Designing a minibinder against a Caenorhabditis RNase H domain

This site on an RNase H type-1 domain-containing protein from Caenorhabditis mixes two kinds of chemistry. Its helices present arginines beside aromatic and aliphatic side chains, while a neighboring loop offers a glutamate and exposed backbone. A 70-residue minibinder must cover the nonpolar surface while compensating the polar groups it takes away from water.

Target sequence: MYIKRAELSGKASFCQKMTTAVVHVSGYSKPIGLEDHQMCYTAYWGVDHPNSHQAVVEGYLNKVHVELFAARMAIRTAAKQKYSRIIVRCDSRFAYDQIKNSANFARAPEEILHLVASIHDYKKQILVEVEFSEN

Starting binder: MSVDIDDLIEEVRFMMERLGGKSEQLRVQVRQIFREGSEEQIERALAIIRERSEEFYREMVRELERMRRQ

Predicted starting complex, target first:
């Protein structure tokens, strides 16, 4: 009895930290000429959080695809930084649906299939919750 | 504020490993790594590509050389 409790207490003490990241992801386009734009994202982890940033990512057709890239990046970052859970706040129903239903990645559009598949794989390492407001 | 190039390198690895193919998205992301990455990051991306496809590696090396001549 005492040996098992001591081992559980040691393991419980080692594993008992629960950390949650809350990240708001957005995609947007920025004009760079008369008919040219860049696809950009914002990842907001909180006031003055070192992970918060915005950047250009190339190769995506529209802002909802870039939003999904930002979500996948945030999920990967949270897993690498040893968070136990991430809450991803989306601006679009598209990104919300893809994250929530990531087990169906084989049915995702070709341009983002790798993002959804990657998210599905990361859900095996970190608890992923997703939110969307229709407001 | 720039994208994390190490994250883009892992995207390249994932696409090479899981999806097995050359795609325009893969090429665009590799070009972004070439423009924004360090020499070490570029070398890592090329090594990942070469591990899976000698043909694509040679294509990307030619692209990198072309970009550096400017």
């Amino acid at each position: 009895m005492y040996i098992k409790r001591a081992e559980l207490s040691g393991k419980a003490s080692f594993c008992q930290k629960m950390t949650t990241a809350v990240v708001h992801v957005s995609g947007y386009s920025k004009p760079i000429g008369l008919e040219d734009h860049q696809m950009c994202y914002t990842a907001y982890w909180g006031v003055d959080h070192p992970n918060s940033h915005q950047a250009v990512v190339e190769g995506y057709l529209n802002k909802v695809h870039v939003e999904l890239f930002a979500a996948r990046m945030a999920i990967r970052t949270a897993a690498k930084q040893k968070y136990s859970r991430i809450i991803v706040r989306c601006d679009s129903r598209f990104a919300y649906d893809q994250i929530k239903n990531s087990a169906n990645f084989a049915r995702a559009p070709e341009e983002i299939l790798h993002l959804v598949a990657s998210i599905h794989d990361y859900k095996k390492q970190i608890l992923v919750e997703v939110e969307f407001s229709e407001n | 504020m720039s994208v994390d190039i190490d994250d883009l390198i892992e995207e390249v690895r994932f696409m090479m490993e899981r999806l097995g193919g050359k795609s325009e998205q893969l090429r665009v992301q590799v070009r972004q790594i070439f423009r924004e990455g360090s020499e070490e990051q570029i070398e890592r991306a090329l090594a990942i590509i070469r591990e899976r496809s000698e043909e694509f590696y040679r294509e990307m090396v030619r692209e990198l050389e072309r970009m550096r001549r400017q």

All structures here are computed, so every effect on binding should be read as a prediction, not a measurement.

Initially, the binder's first helix runs along target F69, R72, M73, R76 and H114. Its second helix meets the target loop around E58, and its N-terminus lies beside a target strand. Each round mutates the working design, the best so far, and is judged against it.

Round 1. D7E is predicted to be neutral. In the binder's first helix, aspartate and glutamate both form salt bridges with target R72 and R76 and contact M73. The extra methylene adds contact with target R76 without appreciable benefit, and the starting sequence remains the working design.

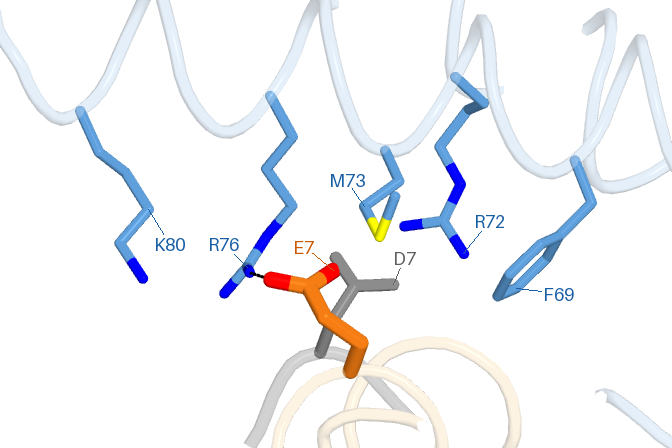
D7E near target R72, M73 and R76, with the old side chain gray, the new one orange and target residues blue. The close-ups each come from a single predicted structure, whose polar contacts are dashed; the text counts only contacts that most of the models share.

Round 2. V3A with Q29I is expected to give a much weaker binder. In the binder's N-terminal loop, V3 rests against target F69, whereas alanine only grazes V56. Position 29, in the second helix, has little contact either way. Binder D7 also loses its salt bridge to target R72, and binder L8 leaves F69, although binder R18 gains contact with target A117. Poorer coverage of F69 is a plausible cause, but the two mutations cannot be separated.

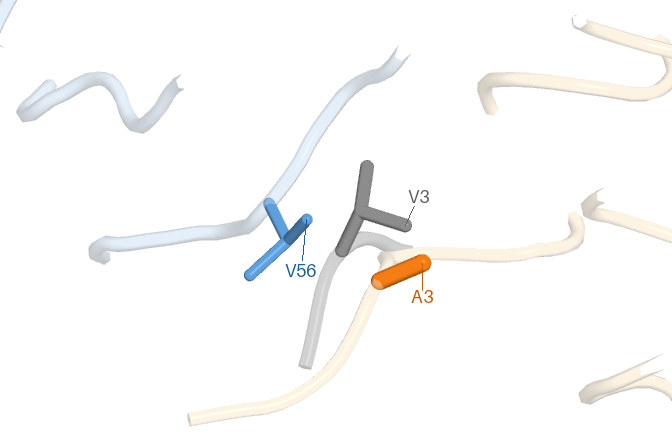
V3A and target V56, with the two binders overlaid.

Round 3. With M1Q, the modelled interaction gets weaker. The binder's terminal methionine lies against target H53, while glutamine merely brushes the target around Q54 and A55. Farther off, binder Q25 loses its hydrogen bond to the backbone of target G59. A long polar side chain may be poorly accommodated at this terminus.

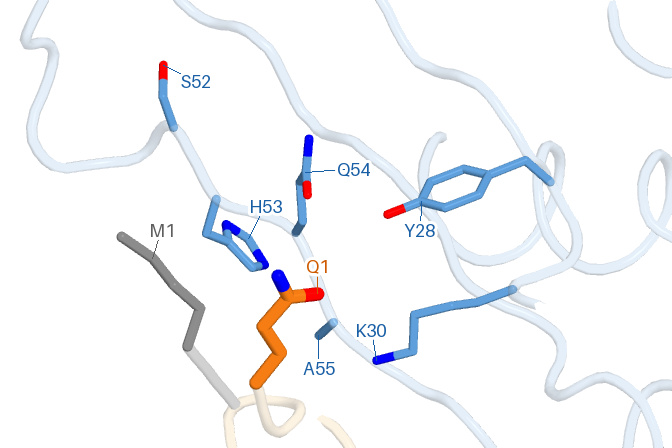
M1Q beside target H53, Q54 and A55.

Round 4. Combining V3T and E10S makes the binder far less likely to bind, by the model. No reliable arrangement of the complex emerges, so the new contacts are unknown. Threonine puts a hydroxyl where valine meets target F69, and serine shortens a first-helix side chain that leans on target R76. Either could be responsible.

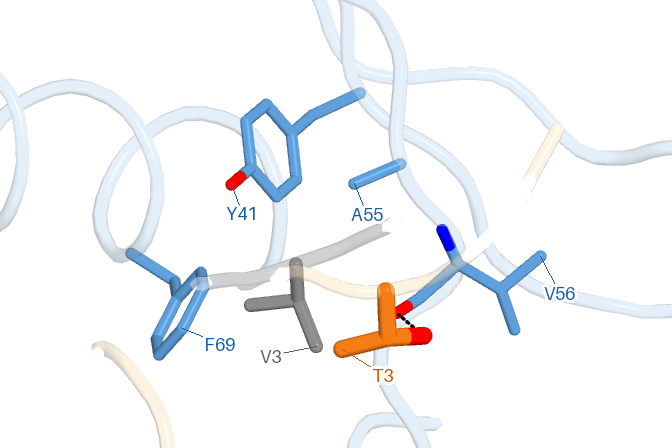
V3T near target Y41, V56 and F69.

Round 5. E11Y together with R35Y is predicted to be strongly deleterious. Binder E11 pairs with target R72, hydrogen-bonds to H114 and contacts F69, while binder R35, in the second helix, pairs with target E58. The tyrosines remove the charges behind these salt bridges and add bulk. The model cannot place this variant with confidence, leaving the cause unresolved.

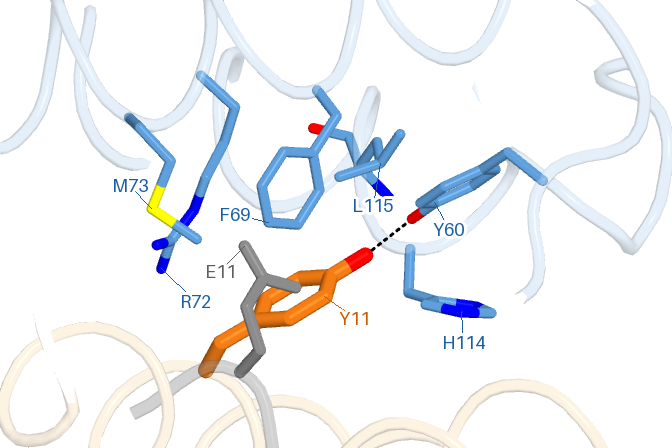
E11Y among target F69, R72 and H114.

Round 6. M1A leaves the modelled interaction about as strong as before and is not adopted. Alanine gives up the contact with target H53 and only skims Q54 and A55. The methionine contact therefore seems dispensable, and its loss alone is unlikely to explain round 3.

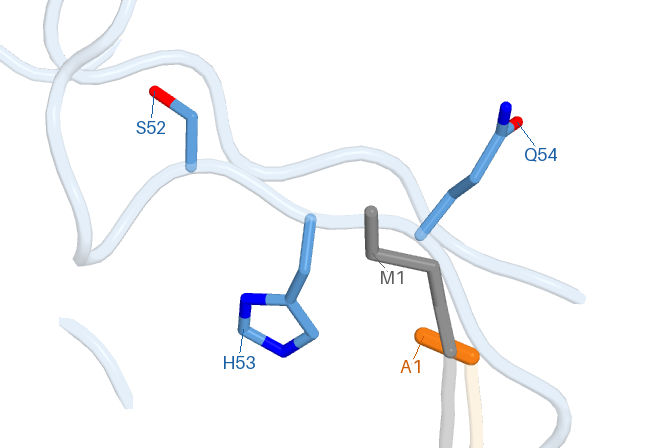
M1A near target S52, H53 and Q54.

Round 7. E10Q is predicted to destabilize the complex greatly. Glutamine still lies against target R76, but binder D7 loses its salt bridge to target R72. Removing a negative charge near the arginines may contribute, although the modest contact changes do not account well for so large an effect.

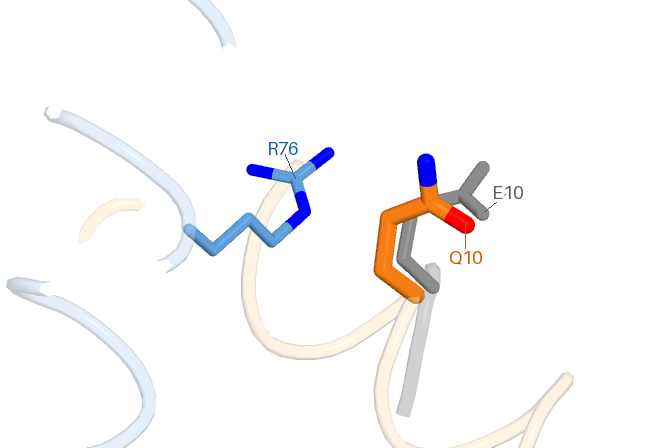
E10Q beside target R76.

Round 8. The pair D7N and E11Q is expected to yield a far weaker binder. The amides keep roughly the same shapes but remove the carboxylates that pair with target R72 and R76, and no dependable binding geometry is found. This suggests that the arginines need an acidic partner, without showing which binder position must supply it.

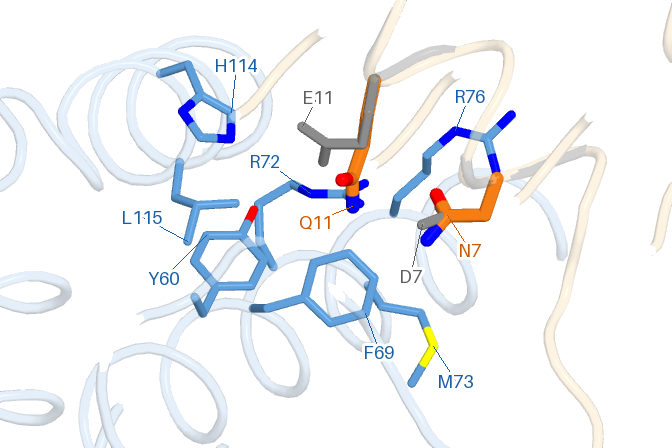
An overlay showing D7N and E11Q near target F69, R72, R76 and H114.

Round 9. With D7E and R18Y, the modelled interaction gets stronger, and this variant becomes the working design. Binder R18, in the first helix, hardly reaches target F105 and A117, whereas tyrosine settles against F105, L113 and A117. Binder E7 keeps the arginine salt bridges and adds one to target K80, along with a backbone hydrogen bond to R72. Binder E11 loses its own salt bridge to R72. Because this variant differs from that of round 1 only by R18Y, the gain points to the tyrosine, whose ring probably suits the nonpolar patch better than a charged group does.

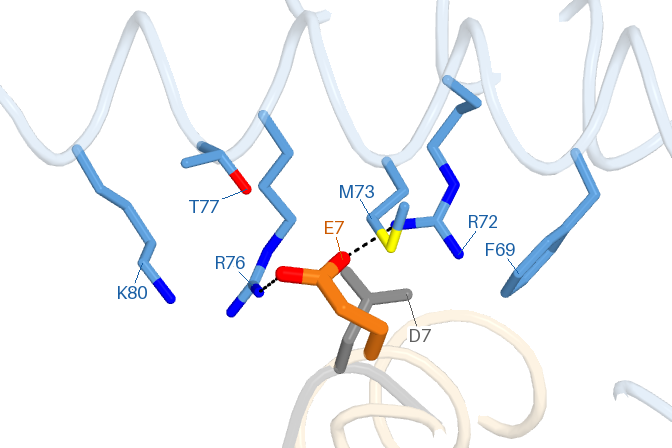
D7E near target R72, M73, R76 and K80.

Round 10. E7N plus R35E is far less likely to bind, by the model, which gives no trustworthy placement. Asparagine removes the charge facing target R72, R76 and K80, while glutamate at binder position 35 would turn attraction to target E58 into repulsion. Both are chemically unfavorable, and their shares of the loss are unknown.

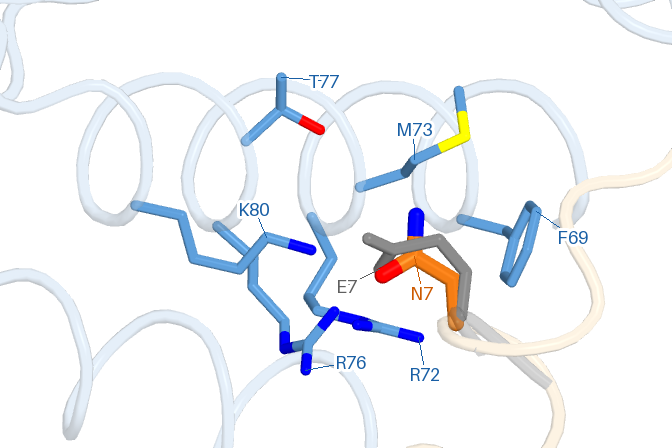
An overlay showing E7N near target R72, R76 and K80.

Round 11. E11T is predicted to stabilize the complex and joins the working design. Before the mutation, binder E11 hydrogen-bonds to target Y60 and lies against F69, H114 and L115, no longer paired with R72. Threonine gives up those contacts and hydrogen-bonds to target R72, while binder F14 gains contact with target A117. A small, neutral polar group may fit better here than a carboxylate enclosed by largely nonpolar neighbors.

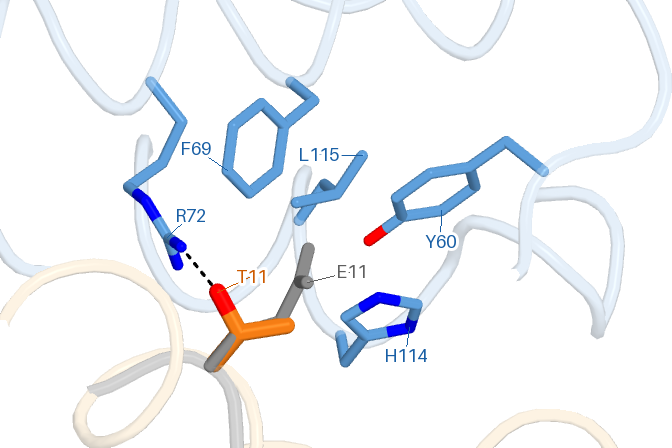
E11T among target Y60, F69, R72, H114 and L115.

Round 12. E7M with E10P is predicted to be severely deleterious. The binder adopts a different orientation, with M7 against target Q54 instead of the arginines. P10 makes no persistent contact, whereas E10 meets target R76 and hydrogen-bonds to Y122. Lost salt bridges and proline's tendency to disrupt helices are both plausible causes.

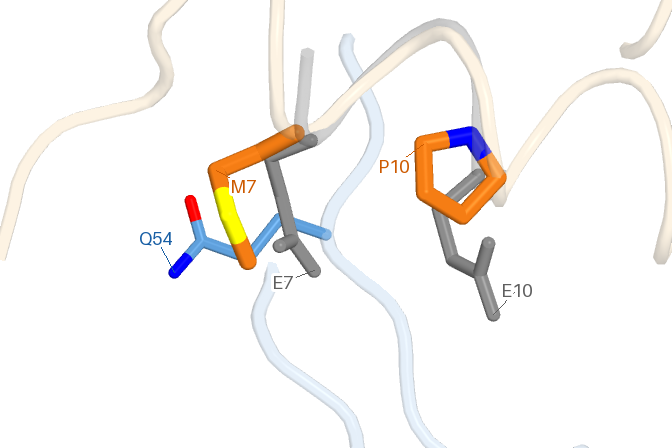
E7M and E10P with target Q54, the two binders overlaid.

Round 13. E10I and V28I together are predicted to be neutral, so the working design stands. Binder I10 keeps contact with target R76 but cannot hydrogen-bond to Y122. In the second helix, I28 covers target E58 and G59 just as valine does. Binder L19 gains contact with target E110, while binder F14 leaves target A117. Position 10 can apparently do without its charge in this setting, unless V28I masks a cost.

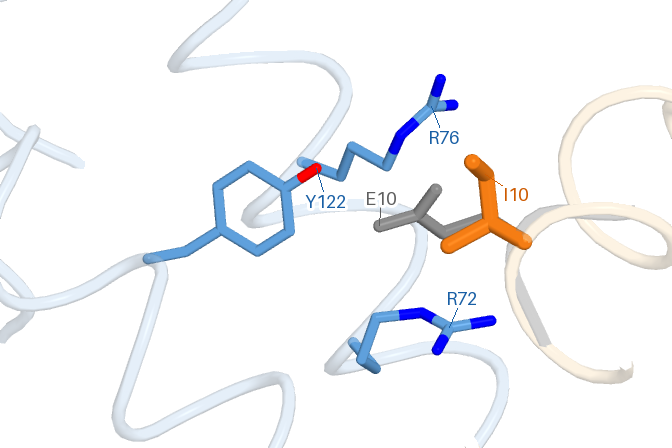
E10I near target R72, R76 and Y122.

Round 14. M1V makes no appreciable difference to predicted binding and is not retained. In the working design, methionine contacts target C40, Q54 and A55. Valine keeps the Q54 contact and forms a main-chain hydrogen bond with target V56. As in round 6, a smaller nonpolar residue appears acceptable at the terminus.

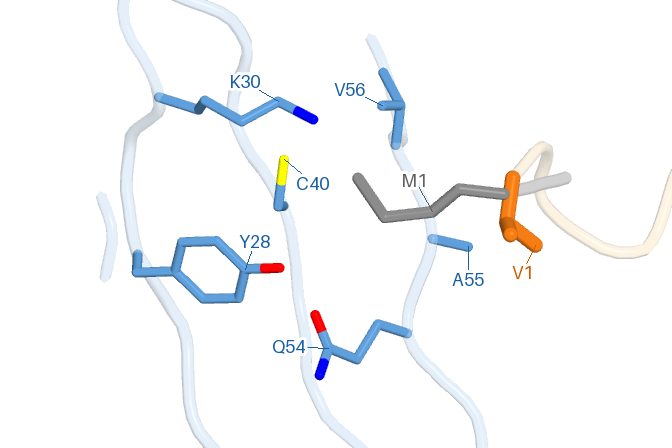
M1V near target C40, Q54, A55 and V56.

Round 15. E10A is expected to make a weaker binder. Alanine still touches target R76, but the hydrogen bond to Y122 disappears. Binder E7 also loses its salt bridge to target R72, and binder F14 its contact with target A117. That salt bridge is lost with Q10 too but survives with I10, suggesting that position 10 matters partly through its effect on position 7.

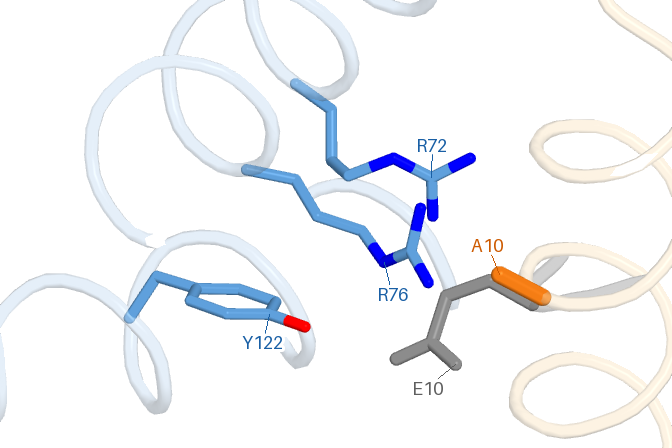
E10A near target R72, R76 and Y122.

Round 16. With E7W, the modelled interaction gets much weaker. Tryptophan lies against target M73 and R76 but cannot replace glutamate's salt bridges. Binder E10 now pairs with target R72 and binder Y18 reaches target H114, yet these gains fall short. This single mutation gives the clearest evidence that position 7 favors an acid, though bulk may also contribute.

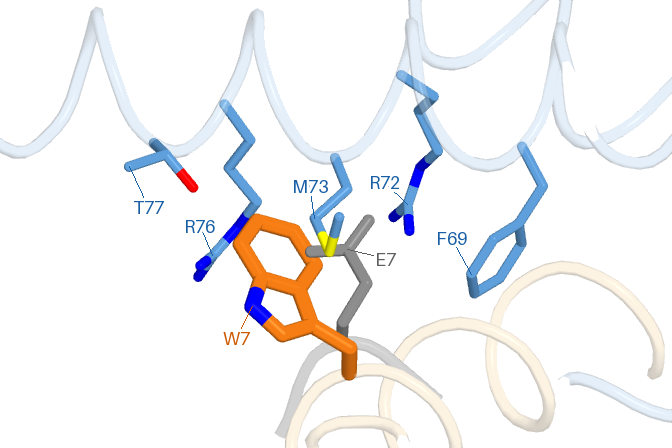
E7W near target F69, R72, M73 and R76.

Round 17. L8W is predicted to destabilize the complex severely. Leucine in the binder's first helix sits against target F69, and with tryptophan the model finds no convincing complex. The indole may be too large for this space, but there are no reliable contacts to confirm a clash.

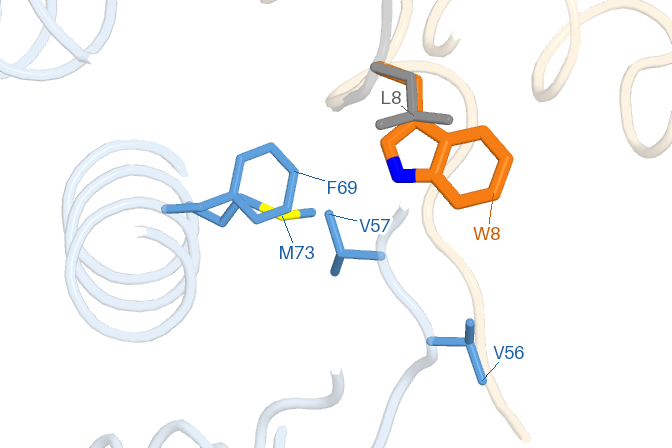
L8W near target V56, V57, F69 and M73.

The best design overall comes from round 11 and carries D7E, E11T and R18Y. It has a confidently modelled interface and is expected to be a much stronger binder than the starting sequence.

Final binder: MSVDIDELIETVRFMMEYLGGKSEQLRVQVRQIFREGSEEQIERALAIIRERSEEFYREMVRELERMRRQ

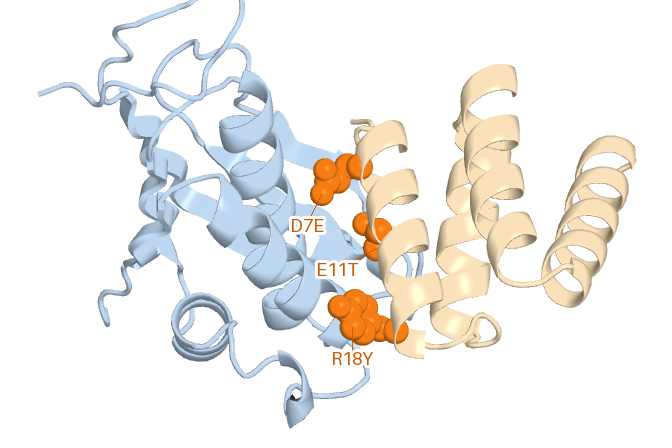
The final complex, with the target pale blue, the binder pale orange and side chains that differ from the start as orange spheres.

For this target, the predictions favor an acid at binder position 7, facing target R72 and R76, and a small polar threonine at 11. They favor tyrosine at 18 against target F105, L113 and A117, and moderately sized aliphatic residues at 3 and 8 around target F69. Glutamate is the best-supported choice at binder position 10, with isoleucine tolerated alongside V28I, while position 1 accepts methionine, alanine or valine.

Binder F14 and M15 cover the target helix around H114 and A117, binder Q25 and Q32 hydrogen-bond to the target backbone, and binder R35 pairs with target E58. None of these is mutated alone, so their importance is inferred from the modelled contacts. The predictions argue against removing the charge at binder position 7, placing tryptophan at 7 or 8, or using glutamine at 1 or 10 or alanine at 10.